# Shaping a nanobody interface against an HTH arsR-type protein

The target was a bacterial HTH arsR-type domain-containing protein.

Target sequence: MNKGNAILTPDAKELDALSELHKALGDYTRIRILWLLMKREWCVSELAGEMKMTESAISHQLRILRSARLVIGHKAGKNVFYSLTDEHVRWILEKTYDHISEQ

Starting nanobody (VHH) sequence: QVQLVESGGGLVQPGGSLRLSCAASYFNLKLHNMYWVRQPPGKGLEWVSGIEPFGGTTIYADSVEGRFTIIRDNDKKMVYLQMTSLKTEDTAVYYCAKGFHTTNGIRIYYEGQGTQVTVSS

Modelled complex:
Amino acid sequence: MNKGNAILTPDAKELDALSELHKALGDYTRIRILWLLMKREWCVSELAGEMKMTESAISHQLRILRSARLVIGHKAGKNVFYSLTDEHVRWILEKTYDHISEQ
Amino acid sequence: QVQLVESGGGLVQPGGSLRLSCAASYFNLKLHNMYWVRQPPGKGLEWVSGIEPFGGTTIYADSVEGRFTIIRDNDKKMVYLQMTSLKTEDTAVYYCAKGFHTTNGIRIYYEGQGTQVTVSS
Repeated sequence: MNKGNAILTPDAKELDALSELHKALGDYTRIRILWLLMKREWCVSELAGEMKMTESAISHQLRILRSARLVIGHKAGKNVFYSLTDEHVRWILEKTYDHISEQ
Repeated sequence: QVQLVESGGGLVQPGGSLRLSCAASYFNLKLHNMYWVRQPPGKGLEWVSGIEPFGGTTIYADSVEGRFTIIRDNDKKMVYLQMTSLKTEDTAVYYCAKGFHTTNGIRIYYEGQGTQVTVSS
């Protein structure tokens, strides 16, 4: 192994995980959902109303986001409420926003 | 690391006014919910006010609604709490906090060192 490759890049498994994360982020609708979740927790019906989409379409998008570990759900009363998984997800959203807004 | 520094506390008579300031560093203030919480003497933390990202909706605890105003200045990276018609019950250490609404309240990720407000005659 050359010095640069052995210690300076993620391994293949890590690159696959990073790639899948970025694919989940690379959608206009999913980005809109993530930015709403920056404000508060939302259930499917609330997101559907806010985004003017069907609950089925919202549920589909949330499943993709959950599979990428960008969101988590928890039951509160009759509904499942979604939030961003952790502070790392918030930092990703913040840093990418800062990047497009720099100057 | 996120840094929040509160200032502007002091001693004031009932009915008086005071403006608290919170200087935010090392994060993009514009993108986050910001809150004021307080700790009265001998009690736990209680929520006071919040403001949504960008310049969004403000919310207030019932005990302060109509008397307190939360303000954000994203360009100067400041959050303020304008307090009027102060009561002795408002005596507390006030904290600026970065956090997030949940179904059961507010989850706070970071808070500052606090600033003391004392309302007494």

All structures and binding effects described here were computed rather than measured.

## Around target K39, E94 and R90

When introduced into the starting binder, P53E (numbered sequentially along the chain, not by an antibody scheme) impaired predicted binding. Binder P53 had rested against target K39, and the glutamate variant could not be placed reliably. An acid beside a lysine may look attractive, but proline also restricts the backbone, and that rigidity may have mattered more. The starting design remained the current lead.

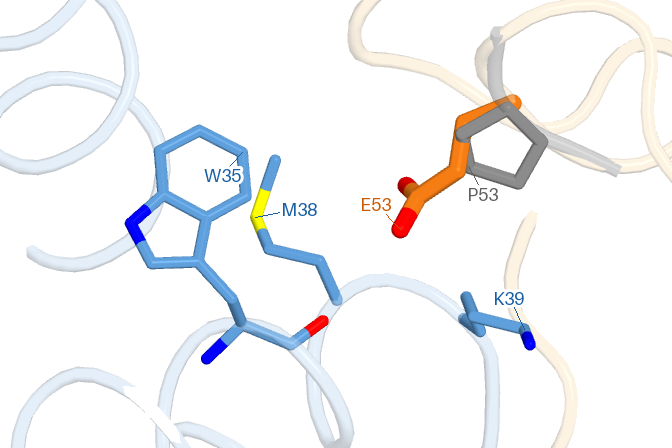
P53E laid onto the earlier design's pose, with the old side chain in gray, the new one in orange, and target W35, M38 and K39 in blue. Dashes in these pictures mark polar contacts in a single prediction; the text goes by what most predictions agree on, which may be fewer bonds.

When we introduced N28R, what we saw was looser modelled binding. Binder N28 had lain against target E94, making a backbone hydrogen bond to it and a further hydrogen bond to target D98. Although arginine complements both acids in charge, no dependable bound arrangement emerged. The site probably suited a short polar side chain, and N28 was kept.

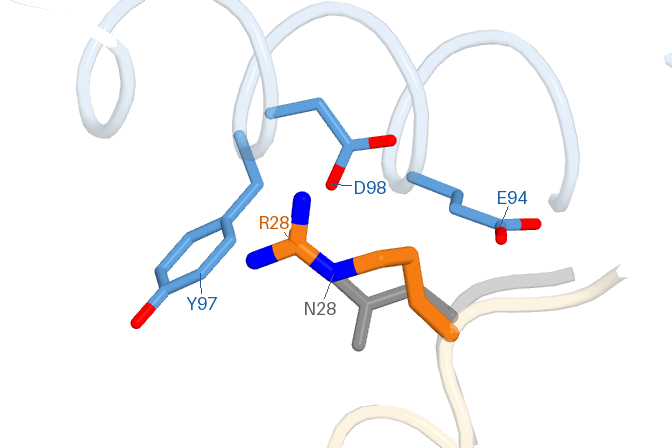
N28R with target E94, Y97 and D98.

In the L31Q variant, the predicted bond with the target was weaker than in the current lead. Binder L31 had nestled among target W35, E94 and Y97, all on helices. The variant's placement was uncertain, but a polar amide would plausibly cover two aromatic rings less well than leucine's hydrocarbon. The change was dropped.

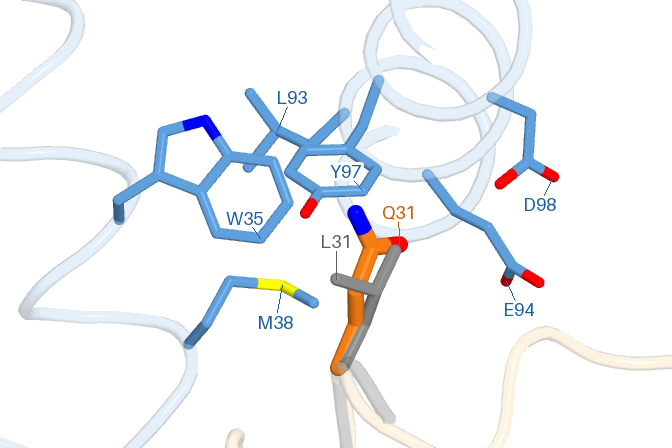
L31Q laid onto the earlier design's pose, with target W35, M38, L93, E94, Y97 and D98.

The binder carrying F100S underperformed the current lead in computed binding. The ring of binder F100 had spanned target R40, E41 and R90, illustrating that charged residues also offer surfaces for packing. Serine was probably too small to cover them, though its contacts could not be established. F100 stayed.

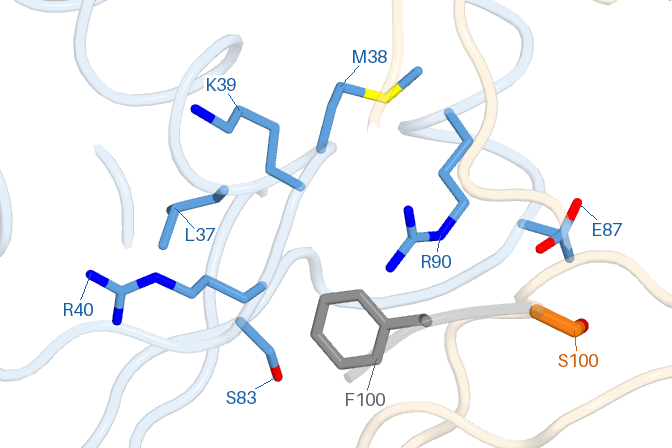
F100S laid onto the earlier design's pose, with target L37, M38, K39, R40, S83, E87 and R90.

After H32Y, the binder showed a gain in predicted affinity over the current lead. Binder H32 had supplied only a hydrogen bond to target E94. Tyrosine kept such a bond and also pressed against target M38, R90 and E94, while binder F100 lost its contact with R90. The larger ring apparently filled more of the space between the helices without sacrificing the polar interaction. This design became the current lead.

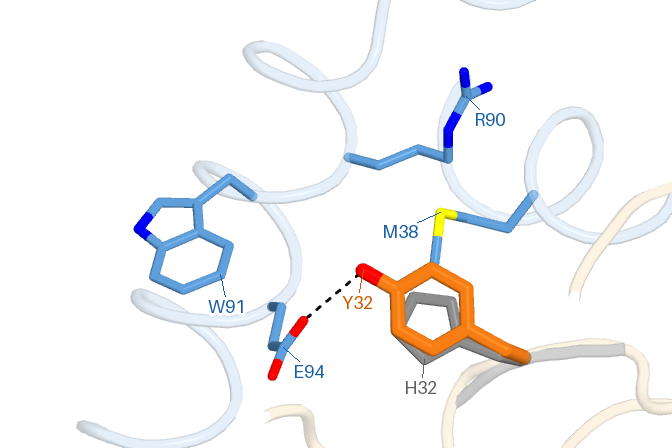
H32Y with target M38, R90, W91 and E94.

Introduced into this new lead, Y32A severely impaired modelled binding. Binder Y32 had touched target M38, R90 and E94, whereas the alanine variant had no well-defined position on the target. A methyl group offers neither the ring's reach nor a hydrogen bond to E94, which likely accounted for the loss. Y32 was retained.

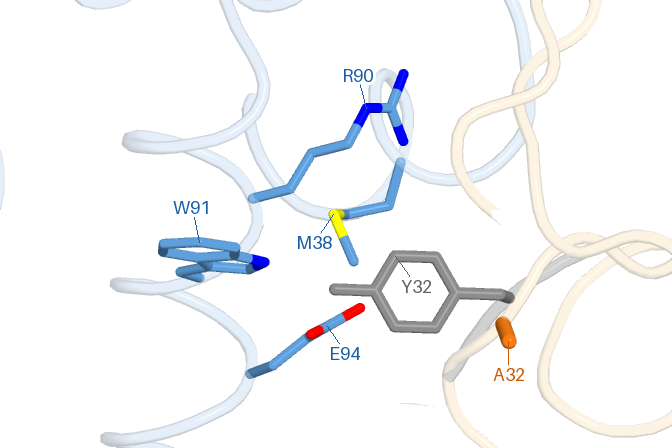
Y32A with target M38, R90, W91 and E94.

## The target loop at R40 and E41

With H101Y, what we saw was roughly steady predicted binding. Binder H101 had leaned on target R40 and formed a backbone-to-backbone hydrogen bond with target E41. Tyrosine did both and added a backbone bond to target K39, while binder F100 regained target R90. The extra contacts brought no clear benefit, suggesting that either ring served adequately beside R40. The current lead kept H101.

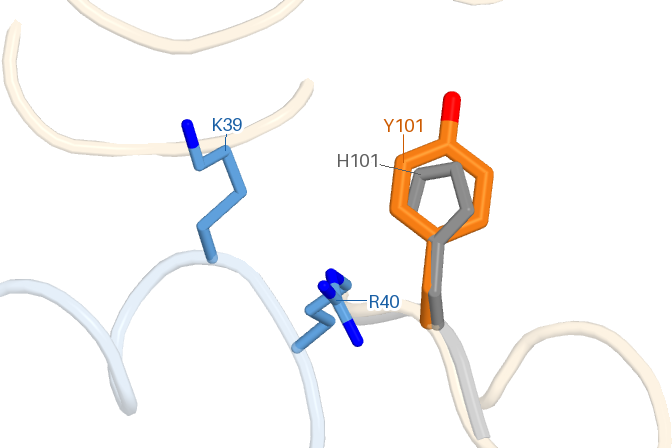
H101Y with target K39 and R40.

In the T102R variant, the computed association was far weaker than in the current lead. Binder T102 had sat against target E41. Arginine might in principle have formed a salt bridge there, but no trustworthy complex was obtained. Its long chain may have been hard to accommodate where compact threonine had fitted, and the change was set aside.

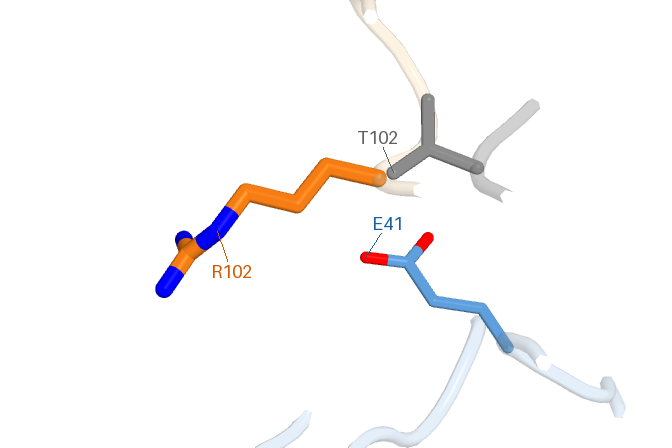
T102R with target E41.

## Along the target helices

The design carrying F54R fell far short of the current lead in predicted binding. Binder F54 had made an aromatic contact with target Y97, and the variant's binding geometry was unresolved. Exchanging a flat, nonpolar ring for a flexible, charged chain probably spoiled that fit. F54 was kept.

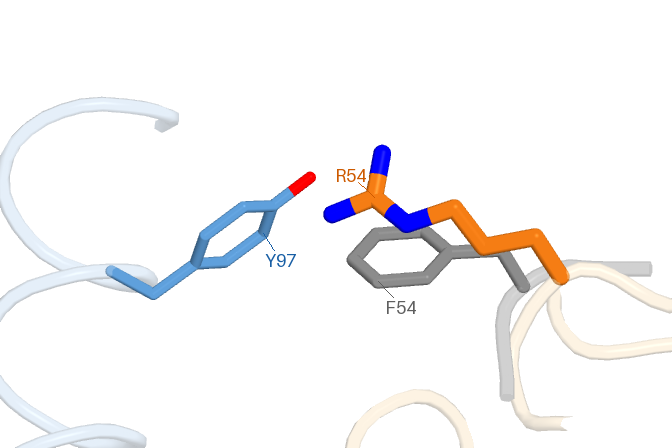
F54R laid onto the earlier design's pose, with target Y97.

After N33I, the binder showed a large loss in expected affinity relative to the current lead. Binder N33 had hydrogen-bonded to the backbone of target M38 and K39 while lying against K39. The variant could not be positioned with confidence. Isoleucine's side chain cannot form hydrogen bonds, so it may have left those backbone groups without a partner. N33 stayed.

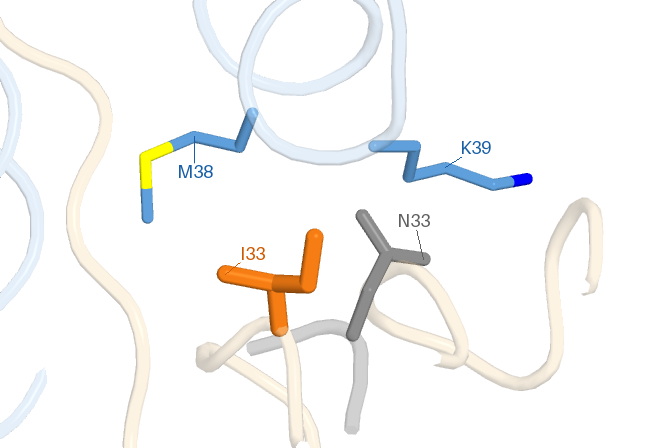
N33I with target M38 and K39.

When introduced into the current lead, K98H impaired computed binding. Binder K98 had formed a salt bridge with target E87 in the starting design but by now only grazed it. Histidine made no persistent target contact, and binder N33 lost its hydrogen bond to the backbone of target M38. The lysine may therefore have helped indirectly, by supporting nearby residues, and it was retained.

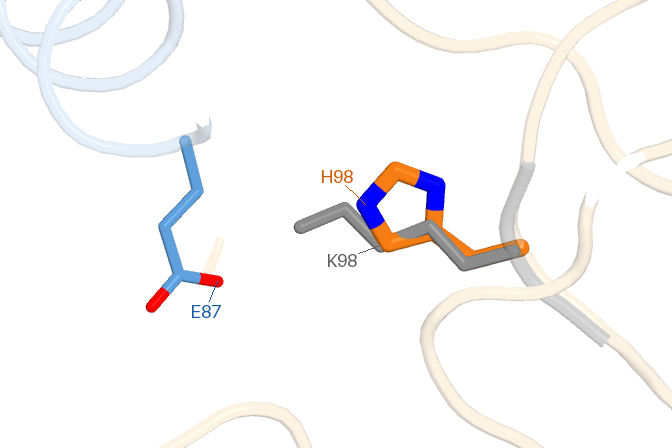
K98H with target E87.

When we introduced G55E, we saw tighter predicted binding. Neither glycine nor glutamate at binder position 55 touched the target consistently, so direct contacts did not explain the gain. Elsewhere, the neighbouring binder F54 now reached target W35, and binder F100 lost contact with target E41. A shift in loop shape or a longer-range charge effect was possible. The design, now H32Y+G55E, became the current lead.

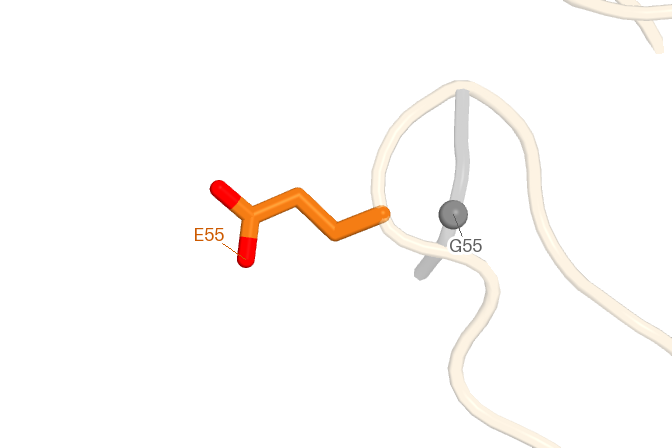
G55E, with no target residue close enough to be drawn.

## The target strands at A76 and F81

In the T103Y variant, the modelled bond with the target was stronger than in the current lead. Binder T103 had touched target F81 and made a backbone hydrogen bond to target E41. Tyrosine gave up that bond but lay across both A76 and F81 of the target. Broader coverage of this nonpolar patch seemed to outweigh the loss, and the change was carried forward.

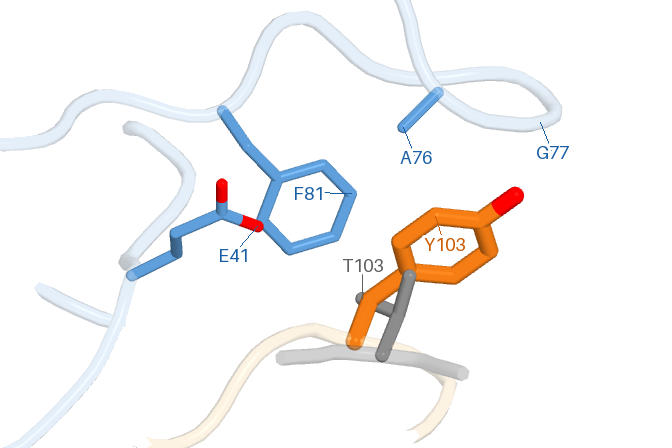
T103Y with target E41, A76, G77 and F81.

## Target M38 to E41 and the helix bearing E94

The binder carrying Y32Q greatly underperformed the current lead in predicted binding. Binder Y32 had fitted against target M38, R90 and E94 and hydrogen-bonded to E94, whereas glutamine merely brushed M38 and E94. A flexible polar chain appeared to be a poor substitute for a broad, rigid ring. The current lead was unchanged.

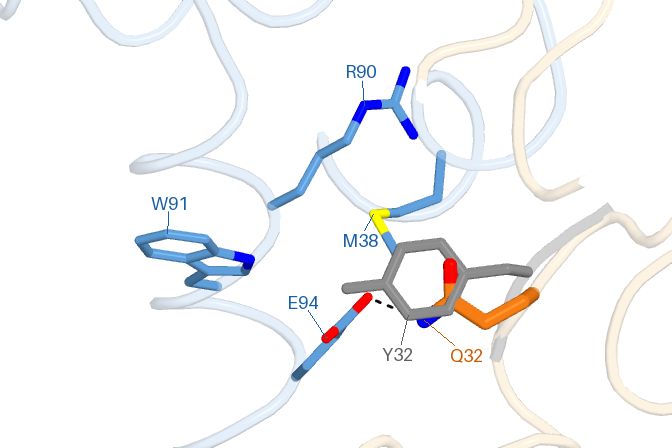
Y32Q with target M38, R90, W91 and E94.

After E52R, the binder showed a steep loss in computed affinity relative to the current lead. Binder E52 had lain alongside target K39 and formed a salt bridge with it. The variant yielded no reliable structure of the complex, but reversing the charge presumably turned attraction into repulsion. E52 was kept.

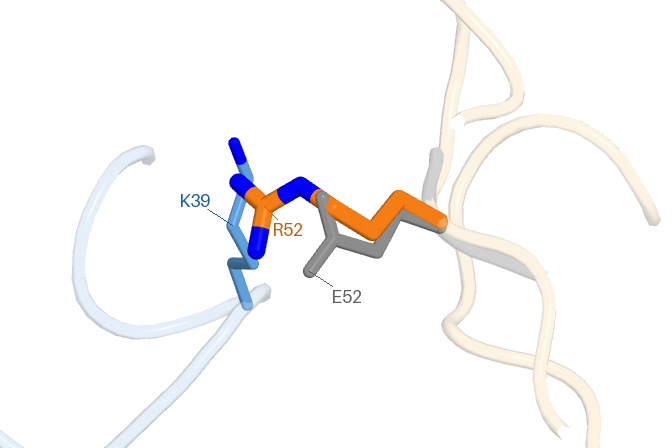
E52R laid onto the earlier design's pose, with target K39.

Introduced into the current lead, H101G sharply impaired predicted binding. Glycine preserved the backbone hydrogen bonds that binder H101 made with target K39 and E41 in this lead, but the packing against target R40 vanished. Binder F100 also lost target R40 and S83 while gaining R90. Since tyrosine had been tolerated here, a ring at position 101 probably both covered R40 and steadied the loop, which flexible glycine could not do. H101 stayed.

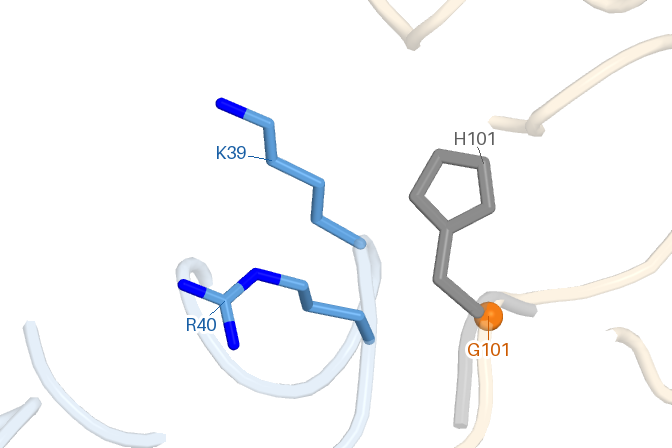
H101G with target K39 and R40.

With Y32N, what we saw was much looser modelled binding than in the current lead. Asparagine still hydrogen-bonded to target E94, but the packing against target M38, R90 and E94 was gone, as was the hydrogen bond from binder K30 to target Y97. Together with histidine, alanine and glutamine, this suggested that position 32 needed tyrosine's bulk and that a hydrogen bond alone fell short. The change was not kept.

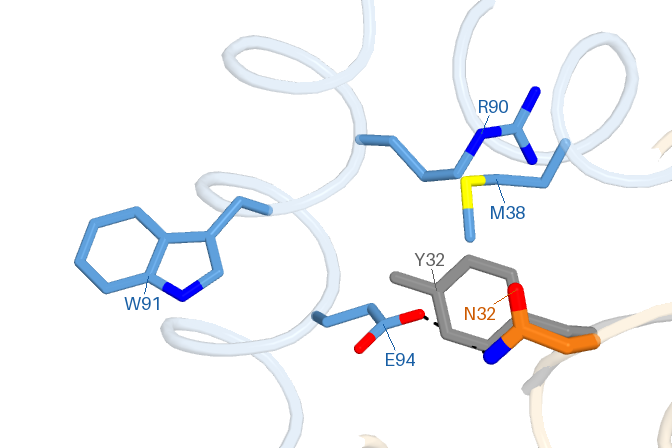
Y32N with target M38, R90, W91 and E94.

## The interface as a whole

The best design overall was H32Y+G55E+T103Y. It was predicted to bind far better than the starting nanobody, with moderate confidence in its modelled interface.

Final sequence: QVQLVESGGGLVQPGGSLRLSCAASYFNLKLYNMYWVRQPPGKGLEWVSGIEPFEGTTIYADSVEGRFTIIRDNDKKMVYLQMTSLKTEDTAVYYCAKGFHTYNGIRIYYEGQGTQVTVSS

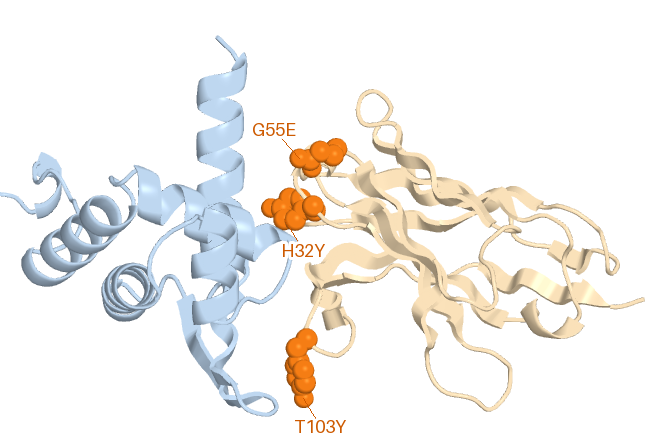
The whole final complex, with the target in pale blue, the binder in pale orange and the side chains of H32Y+G55E+T103Y as orange spheres.

The predictions favored a binder that laid aromatic and nonpolar side chains across the target. On the helices, that meant binder Y32 against target M38, R90 and E94, with binder L31 and F54 against target W35 and Y97. At the target's R40 and E41 loop, it meant binder F100 and a histidine or tyrosine ring at 101, followed by compact T102. On the strands, it meant binder Y103 over target A76 and F81.

The favored polar residues had specific partners: binder N28 with target E94 and D98, binder N33 with the backbone of target M38 and K39, and binder E52 with target K39, which binder P53 also touched. Binder E55 and K98 were preferred as well, although neither held a steady target contact in the final design.

The predictions argued against trading the rings at binder positions 32, 100 and 101 for smaller side chains, making 31 polar or 33 nonpolar, and placing arginine at 52 or 54. They also cautioned against choosing a residue merely because an opposite charge lay nearby on the target, since P53E, N28R and T102R each lowered expected affinity.